The target is hydroxyphenylacetyl-CoA thioesterase PaaI.

Target sequence: MAETAIPGVAHHILENDYASEWMGIEVLTLSDGHATIRMTLRQEMLNGFGMAHGGMIFAFADSAFALACNPASPADPDSITVAAGVDINFLKPAYQGQVITAVADRRSSAGRSGLYDIQIFAADPGAQLPGELIAEFRGRSRTISKK

Starting minibinder: GIRYRMSMTLEEDDDGELFLRVRAYASPEDDPDNEELIGEITARSKEEMVRKFRENDEVFGLVV

A model of the two together, with the target as the first chain:
Amino acid sequence: MAETAIPGVAHHILENDYASEWMGIEVLTLSDGHATIRMTLRQEMLNGFGMAHGGMIFAFADSAFALACNPASPADPDSITVAAGVDINFLKPAYQGQVITAVADRRSSAGRSGLYDIQIFAADPGAQLPGELIAEFRGRSRTISKK
Amino acid sequence: GIRYRMSMTLEEDDDGELFLRVRAYASPEDDPDNEELIGEITARSKEEMVRKFRENDEVFGLVV
Repeated sequence: MAETAIPGVAHHILENDYASEWMGIEVLTLSDGHATIRMTLRQEMLNGFGMAHGGMIFAFADSAFALACNPASPADPDSITVAAGVDINFLKPAYQGQVITAVADRRSSAGRSGLYDIQIFAADPGAQLPGELIAEFRGRSRTISKK
Repeated sequence: GIRYRMSMTLEEDDDGELFLRVRAYASPEDDPDNEELIGEITARSKEEMVRKFRENDEVFGLVV
């Protein structure tokens, strides 16, 4: 059995996604409407107060959202699901070296629209994952033609 | 204290090209109805969005 998640698992959404590669995102689970991803906070991801940069947490959650929306073997290869609108609320700080986990779940869908919740957690190195909730992200998706 | 929130919407310009608009907001913890827009960026890619977040740490870096 694999001992760890395989970073950059072959998934078409992760291709040409420089931001996800730079963050060092590891995909732990992936299925239609669900994604769990993880990263370790580095110094380059901190704000001027030494806490996780809000924009970096946002970008991380957005990656989980995109993965949950776009399964690796899509039913319609001529379409892609994108964010129509998202909102994130920051609840607690996180610090360098902590392991950050995002858990994305589809809550509902109707036609070309979907609604997802992404919870973001932080845990100290060596602690039981995923740790404490640090932010909540709500995403509205829209499935559109690739043309 | 201050609470921070961000929103992002997918928008279309006059030429039909899609772009992202991201807004950052702050509100007092004891007066949540008093929310202020503290910054805004647009981007045509996630890479541009992340770069602009990092360039504007004073606004988009805030979490508490």

All structures and binding outcomes here were predicted by computation, and none was measured.

The first step was D57H. In the binder's second helix, D57 lay against the target's N47 and hydrogen-bonded to the backbone of G48. With this swap, predicted affinity fell sharply. Histidine only grazed the target's H53, and the binder's tail lost contact with target M51. The ring probably could not replace the short carboxylate as a backbone partner. The starting design remained the incumbent.

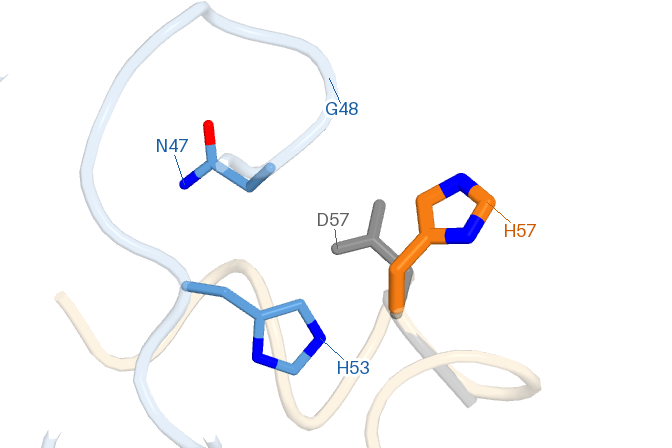
D57H near target N47, G48 and H53, with the old side chain gray, the new one orange and target residues blue. Each close-up shows one of several predicted models, with close polar atoms joined by dashes; the text goes by what most predictions agree on, which may be fewer bonds.

Next came S7T+E36V+D57A+V63T. Binder S7 skimmed the target's V86 and D87, E36 had no steady contact, D57 held N47 and G48, and V63 rested on M51 and F90. This variant was predicted to bind less tightly than the incumbent. T7 reached target D87, but T63 kept only F90 and A57 gave up the aspartate's contacts, a plausible but unisolated cause.

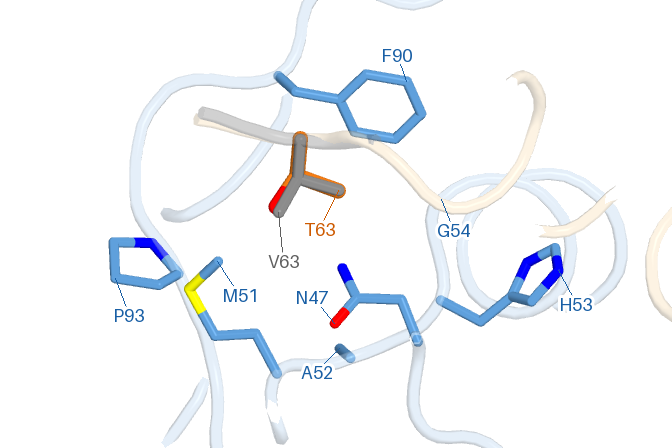
V63T among target residues including M51, F90 and P93.

In R3N+E47I+F60M+V63L, binder R3 had brushed the target's F90 and L91, E47 had engaged Y18, the F60 backbone had bonded to H53 and G55, and V63 had touched M51 and F90. Placed in the incumbent, these swaps shifted computed binding very unfavorably. The complex could not be modelled reliably, leaving no contacts to explain why.

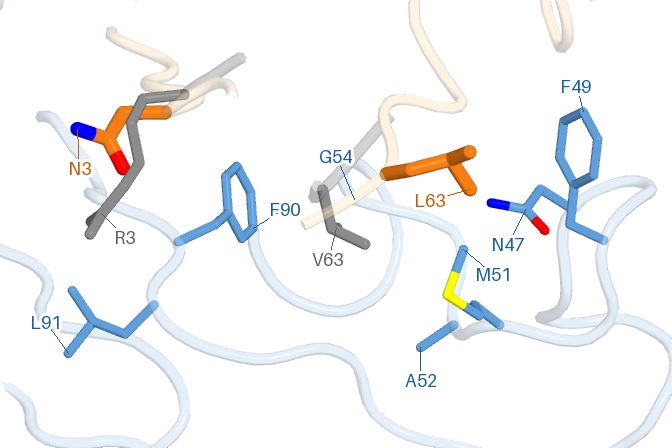
V63L and R3N with target residues including M51, F90 and L91.

L20H changed a residue in the binder's second strand that had no steady target contact. In silico, it looked like an upgrade. Histidine hydrogen-bonded to the backbone of target A83, which a leucine side chain cannot do, and binder K46 nestled against target D62. The added polar anchor likely helped, and this design became the incumbent.

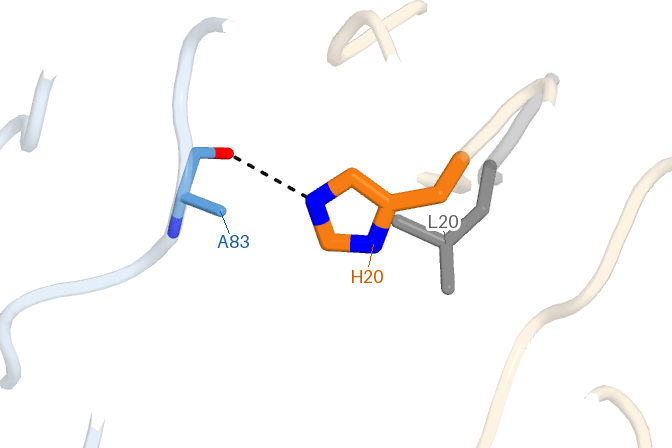
L20H beside target A83.

M49L altered the binder's first helix, where methionine leaned on the target's F58 and A59. Following the swap, the modelled complex was about equally stable. Leucine lost A59 but kept F58, apparently enough for this nonpolar site. The incumbent stayed.

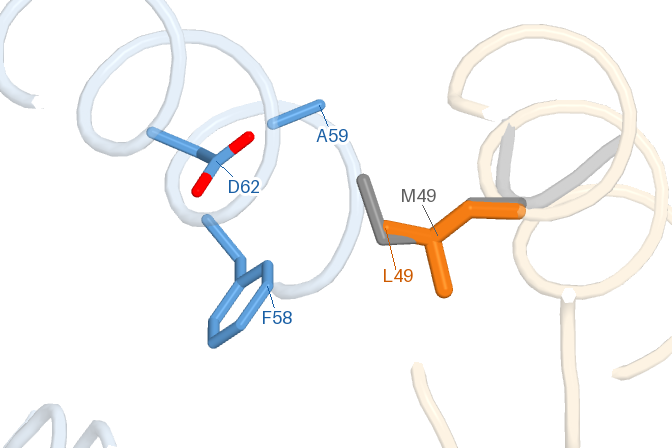
M49L with target F58, A59 and D62.

The next step was R5E+L10M+K46Q+R54K. Binder R5 and K46 formed salt bridges with the target's D87 and D62, respectively, L10 touched A84 and R142, and R54 lay across W22 and M56. Modelling suggested that the binder lost much of its affinity. E5 put a negative charge beside target D87, Q46 lost the D62 bridge, K54 left W22, and M10 shifted toward V82. Poorer charge matching was a likely cause, though no swap was tested alone.

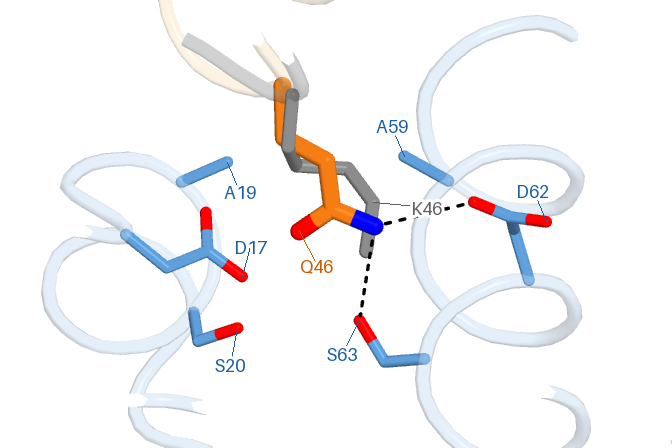
K46Q among target residues including A19, D62 and S63.

M6F+S7G+F53M+R54Y followed. Binder M6 sat against the target's F58, I88 and F90, S7 skimmed V86 and D87, F53 covered G55, M56 and F58, and R54 met W22 and M56. Predicted affinity decreased. F6 kept the methionine's partners and added target G54, but M53 lost M56, and Y54 traded W22 for a hydrogen bond to the E44 backbone. Thinner packing along the helix may have outweighed the gains.

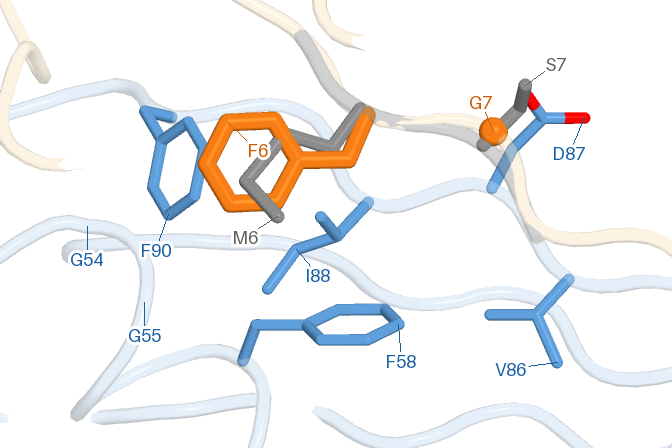
M6F and S7G with target residues including F58, I88 and F90.

T9E replaced a threonine in the binder's first strand that only brushed target A84. The variant was predicted to bind about as tightly as the incumbent and was not retained. Glutamate did form a salt bridge with target R140, but such pairs often barely repay the cost of shedding water.

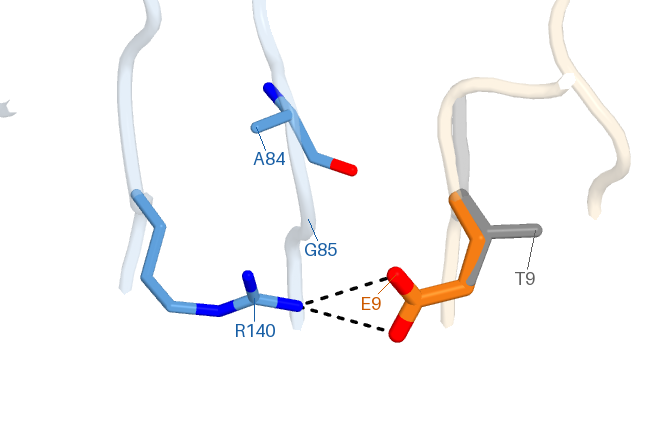
T9E with target A84, G85 and R140.

In Y4M+L10Y+D57K+V64M, the backbones of binder Y4 and L10 had paired with the target's F90 and A84, D57 had bonded to G48, and V64 had touched M51 and P93. Together the swaps moved computed binding strongly in the unfavorable direction. Both strand pairings and the G48 bond vanished, M64 left target M51, and binder H20 released A83. The strand seemed to have loosened at both ends.

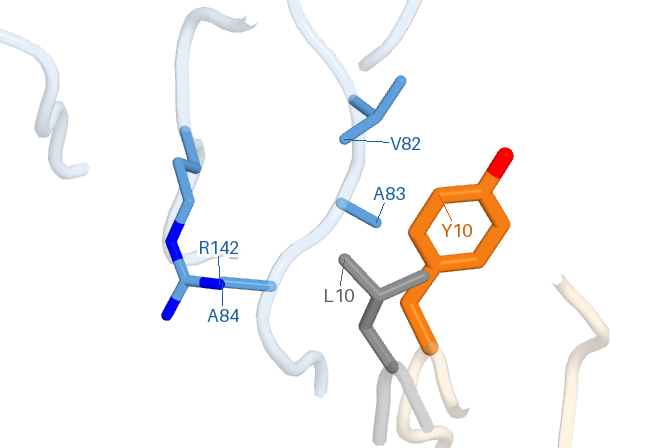
L10Y with target V82, A83, A84 and R142.

V50P changed a valine in the binder's first helix that was tucked against the target's A19 and M56. The computed result looked like a major downgrade. Proline made no steady contact, and binder M6, L10 and H20 lost contacts too. Lacking a backbone NH, it probably distorted the helix and disturbed the wider fit. The incumbent stood.

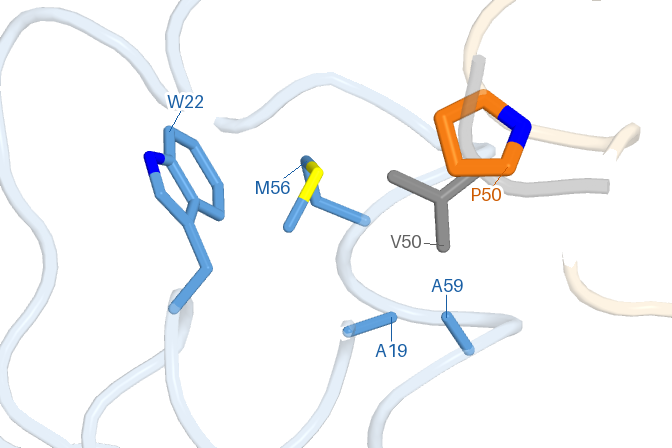
V50P with target A19, W22, M56 and A59.

G61D added a side chain in the binder's second helix, where the glycine backbone bonded to the target's N47 and G54. Afterward, the modelled complex was far less stable. Aspartate kept N47 and reached target G48, but the G54 bond disappeared, as did binder D57's hold on N47 and G48. There was apparently too little room for a side chain without displacing neighbors.

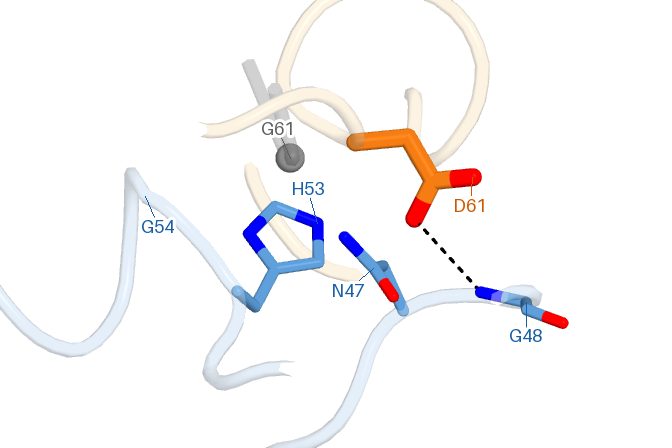
G61D with target N47, G48, H53 and G54.

Then came Y4H+E47N+D57F+G61N. Binder Y4 paired with the target's F90, E47 touched Y18, D57 bonded to G48, and G61 to N47 and G54. Modelling suggested a loss of affinity. N47 of the binder gained hydrogen bonds to the backbone of target N16, Y18 and A19, and F57 found contacts including L46. However, the old hydrogen bonds at binder positions 4, 57 and 61 were gone, which probably cost more.

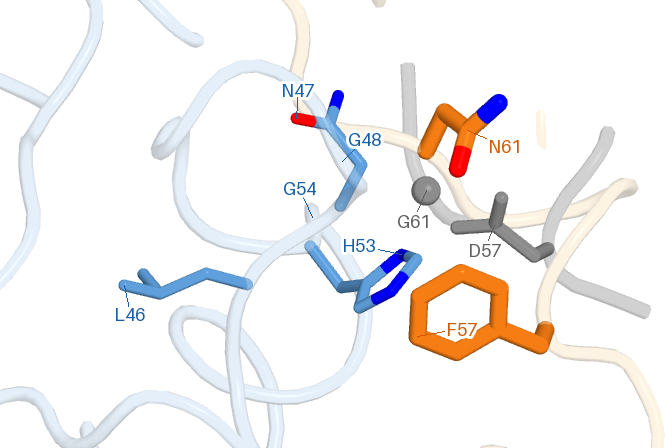
D57F and G61N with target L46, N47, G48, H53 and G54.

R5K+R54N+D57N+F60D replaced the binder's partners for target D87, for W22 and M56, for N47 and G48, and for H53 and G55, respectively. Affinity was predicted to drop steeply. K5 made no salt bridge, N54 and D60 only skimmed the surface, N57 had no steady contact, and binder G61 lost its backbone bonds. Even chemically similar replacements seemed unable to hold this arrangement, though their separate effects were unknown.

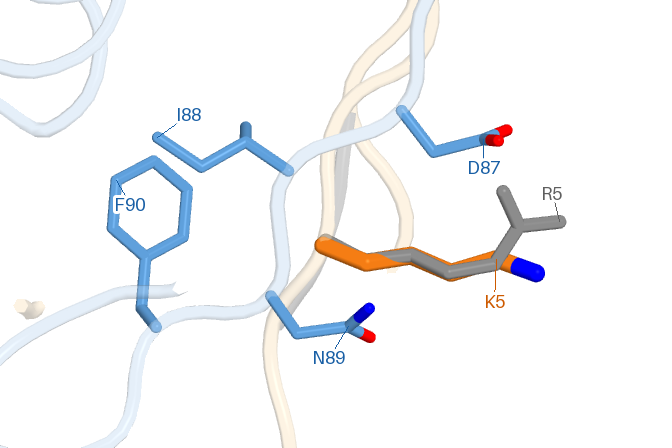
R5K with target D87, I88, N89 and F90.

In M6L+L18V+F53L+R54K, binder M6 and F53 had shared the target's F58, L18 had grazed I144, and R54 had covered W22 and M56. This variant was predicted to bind far less tightly than the incumbent. L6 and K54 kept their partners, but V18 had no steady contact, L53 lost target M56 and F58, and binder H20 lost A83. The smaller residue at 53 may have underfilled its site.

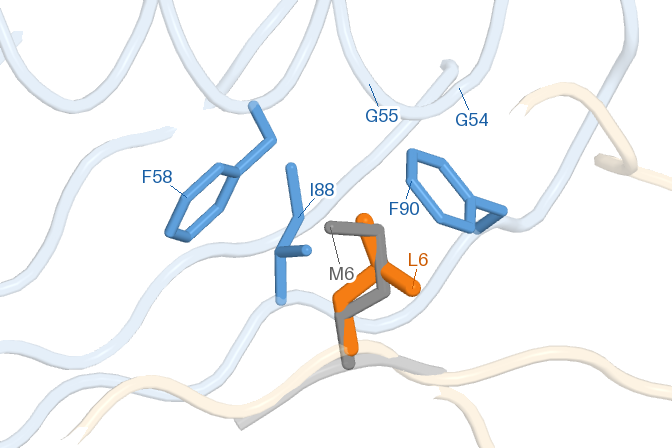
M6L with target G54, G55, F58, I88 and F90.

The following step was T9E+E47D+V59A+V63T. Binder T9 brushed the target's A84, E47 touched Y18, V59 had no steady contact, and V63 rested on M51 and F90. These swaps shifted computed binding favorably, and all were carried into the new incumbent. E9 bridged to target R140, while D47 hydrogen-bonded to the Y18 and A19 backbone despite the like charge of nearby D17. A59 of the binder remained out of contact, T63 kept F90, and F60 gained a backbone bond to target G54. The new backbone bonds may have helped, since T9E alone had been neutral, but no single swap could be credited.

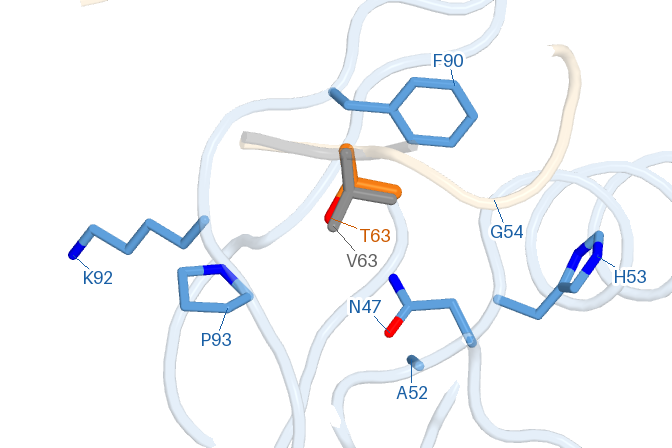
V63T among target residues including F90, K92 and P93.

L62S changed a leucine in the binder's tail that leaned on target F49. In silico, it looked like a wash. Serine made only glancing contacts, suggesting that the leucine had contributed little. The incumbent was kept.

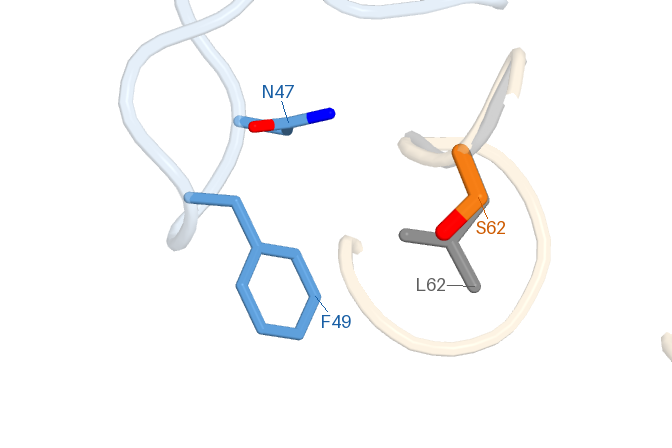
L62S with target N47 and F49.

F53Q replaced the ring in the binder's first helix that lay over the target's G55 and F58. Following the swap, the modelled complex was less stable, and the incumbent stayed. Glutamine gained a hydrogen bond to the G55 backbone but lost F58. A polar contact evidently did not make up for the broad nonpolar one.

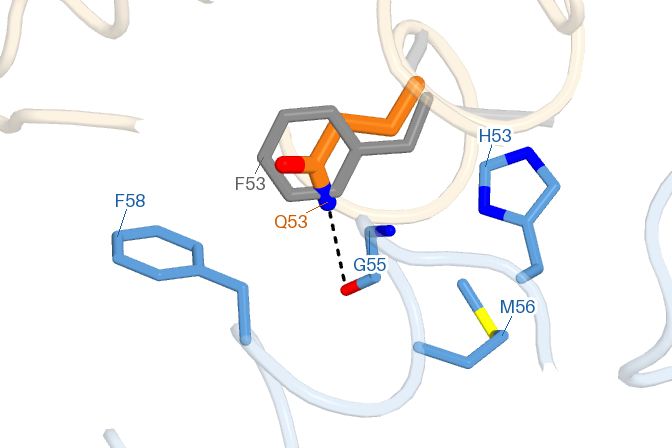
F53Q with target H53, G55, M56 and F58.

M49L was tried again in the updated incumbent, where binder M49 still touched the target's F58 and A59. Modelling suggested that the binder retained about the same affinity. Leucine again kept only F58, consistent with a tolerant nonpolar site, and the swap was not adopted.

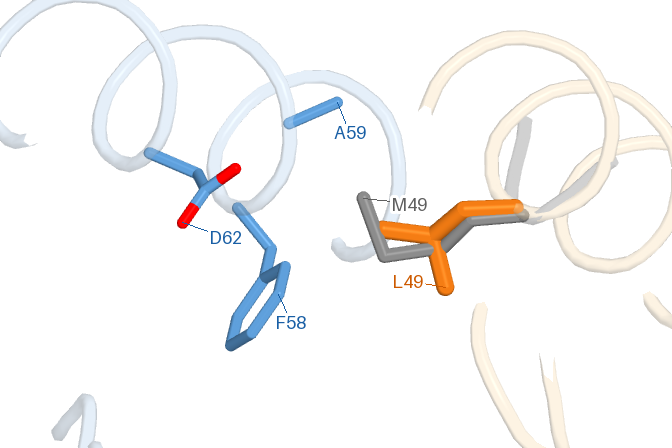
M49L in the updated incumbent, with target F58, A59 and D62.

The best design overall carried T9E+L20H+E47D+V59A+V63T. It was predicted to bind better than the starting design, with a confidently modelled interface.

Final sequence: GIRYRMSMELEEDDDGELFHRVRAYASPEDDPDNEELIGEITARSKDEMVRKFRENDEAFGLTV

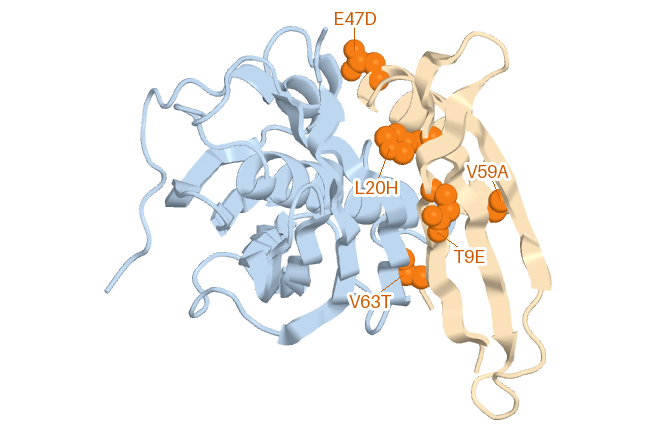
The final complex, with the target pale blue, the binder pale orange and side chains that differ from the start as orange spheres.

The predictions favor a binder whose first strand pairs, through the backbone at positions 4, 6, 8 and 10, with the target's F90, I88, V86 and A84, while H20 hydrogen-bonds to target A83. They favor nonpolar side chains around target F58, supplied by binder M6, M8, methionine or leucine at 49, and phenylalanine at 53, with V50 and R54 covering target M56. In the second helix, they favor aspartate at 57 and glycine at 61, preserving backbone contacts with target G48 and G54. On evidence from grouped swaps only, they also favor R5 and K46 opposite the target's D87 and D62, and a short polar residue at 47 facing the Y18 and A19 backbone.

The modelled interface was largely indifferent to an added salt bridge at binder position 9 or a smaller residue at 62. What the predictions argue against is proline at 50, a side chain at 61, replacing D57, trading the ring at 53 for a polar group, and probably a negative charge facing target D87.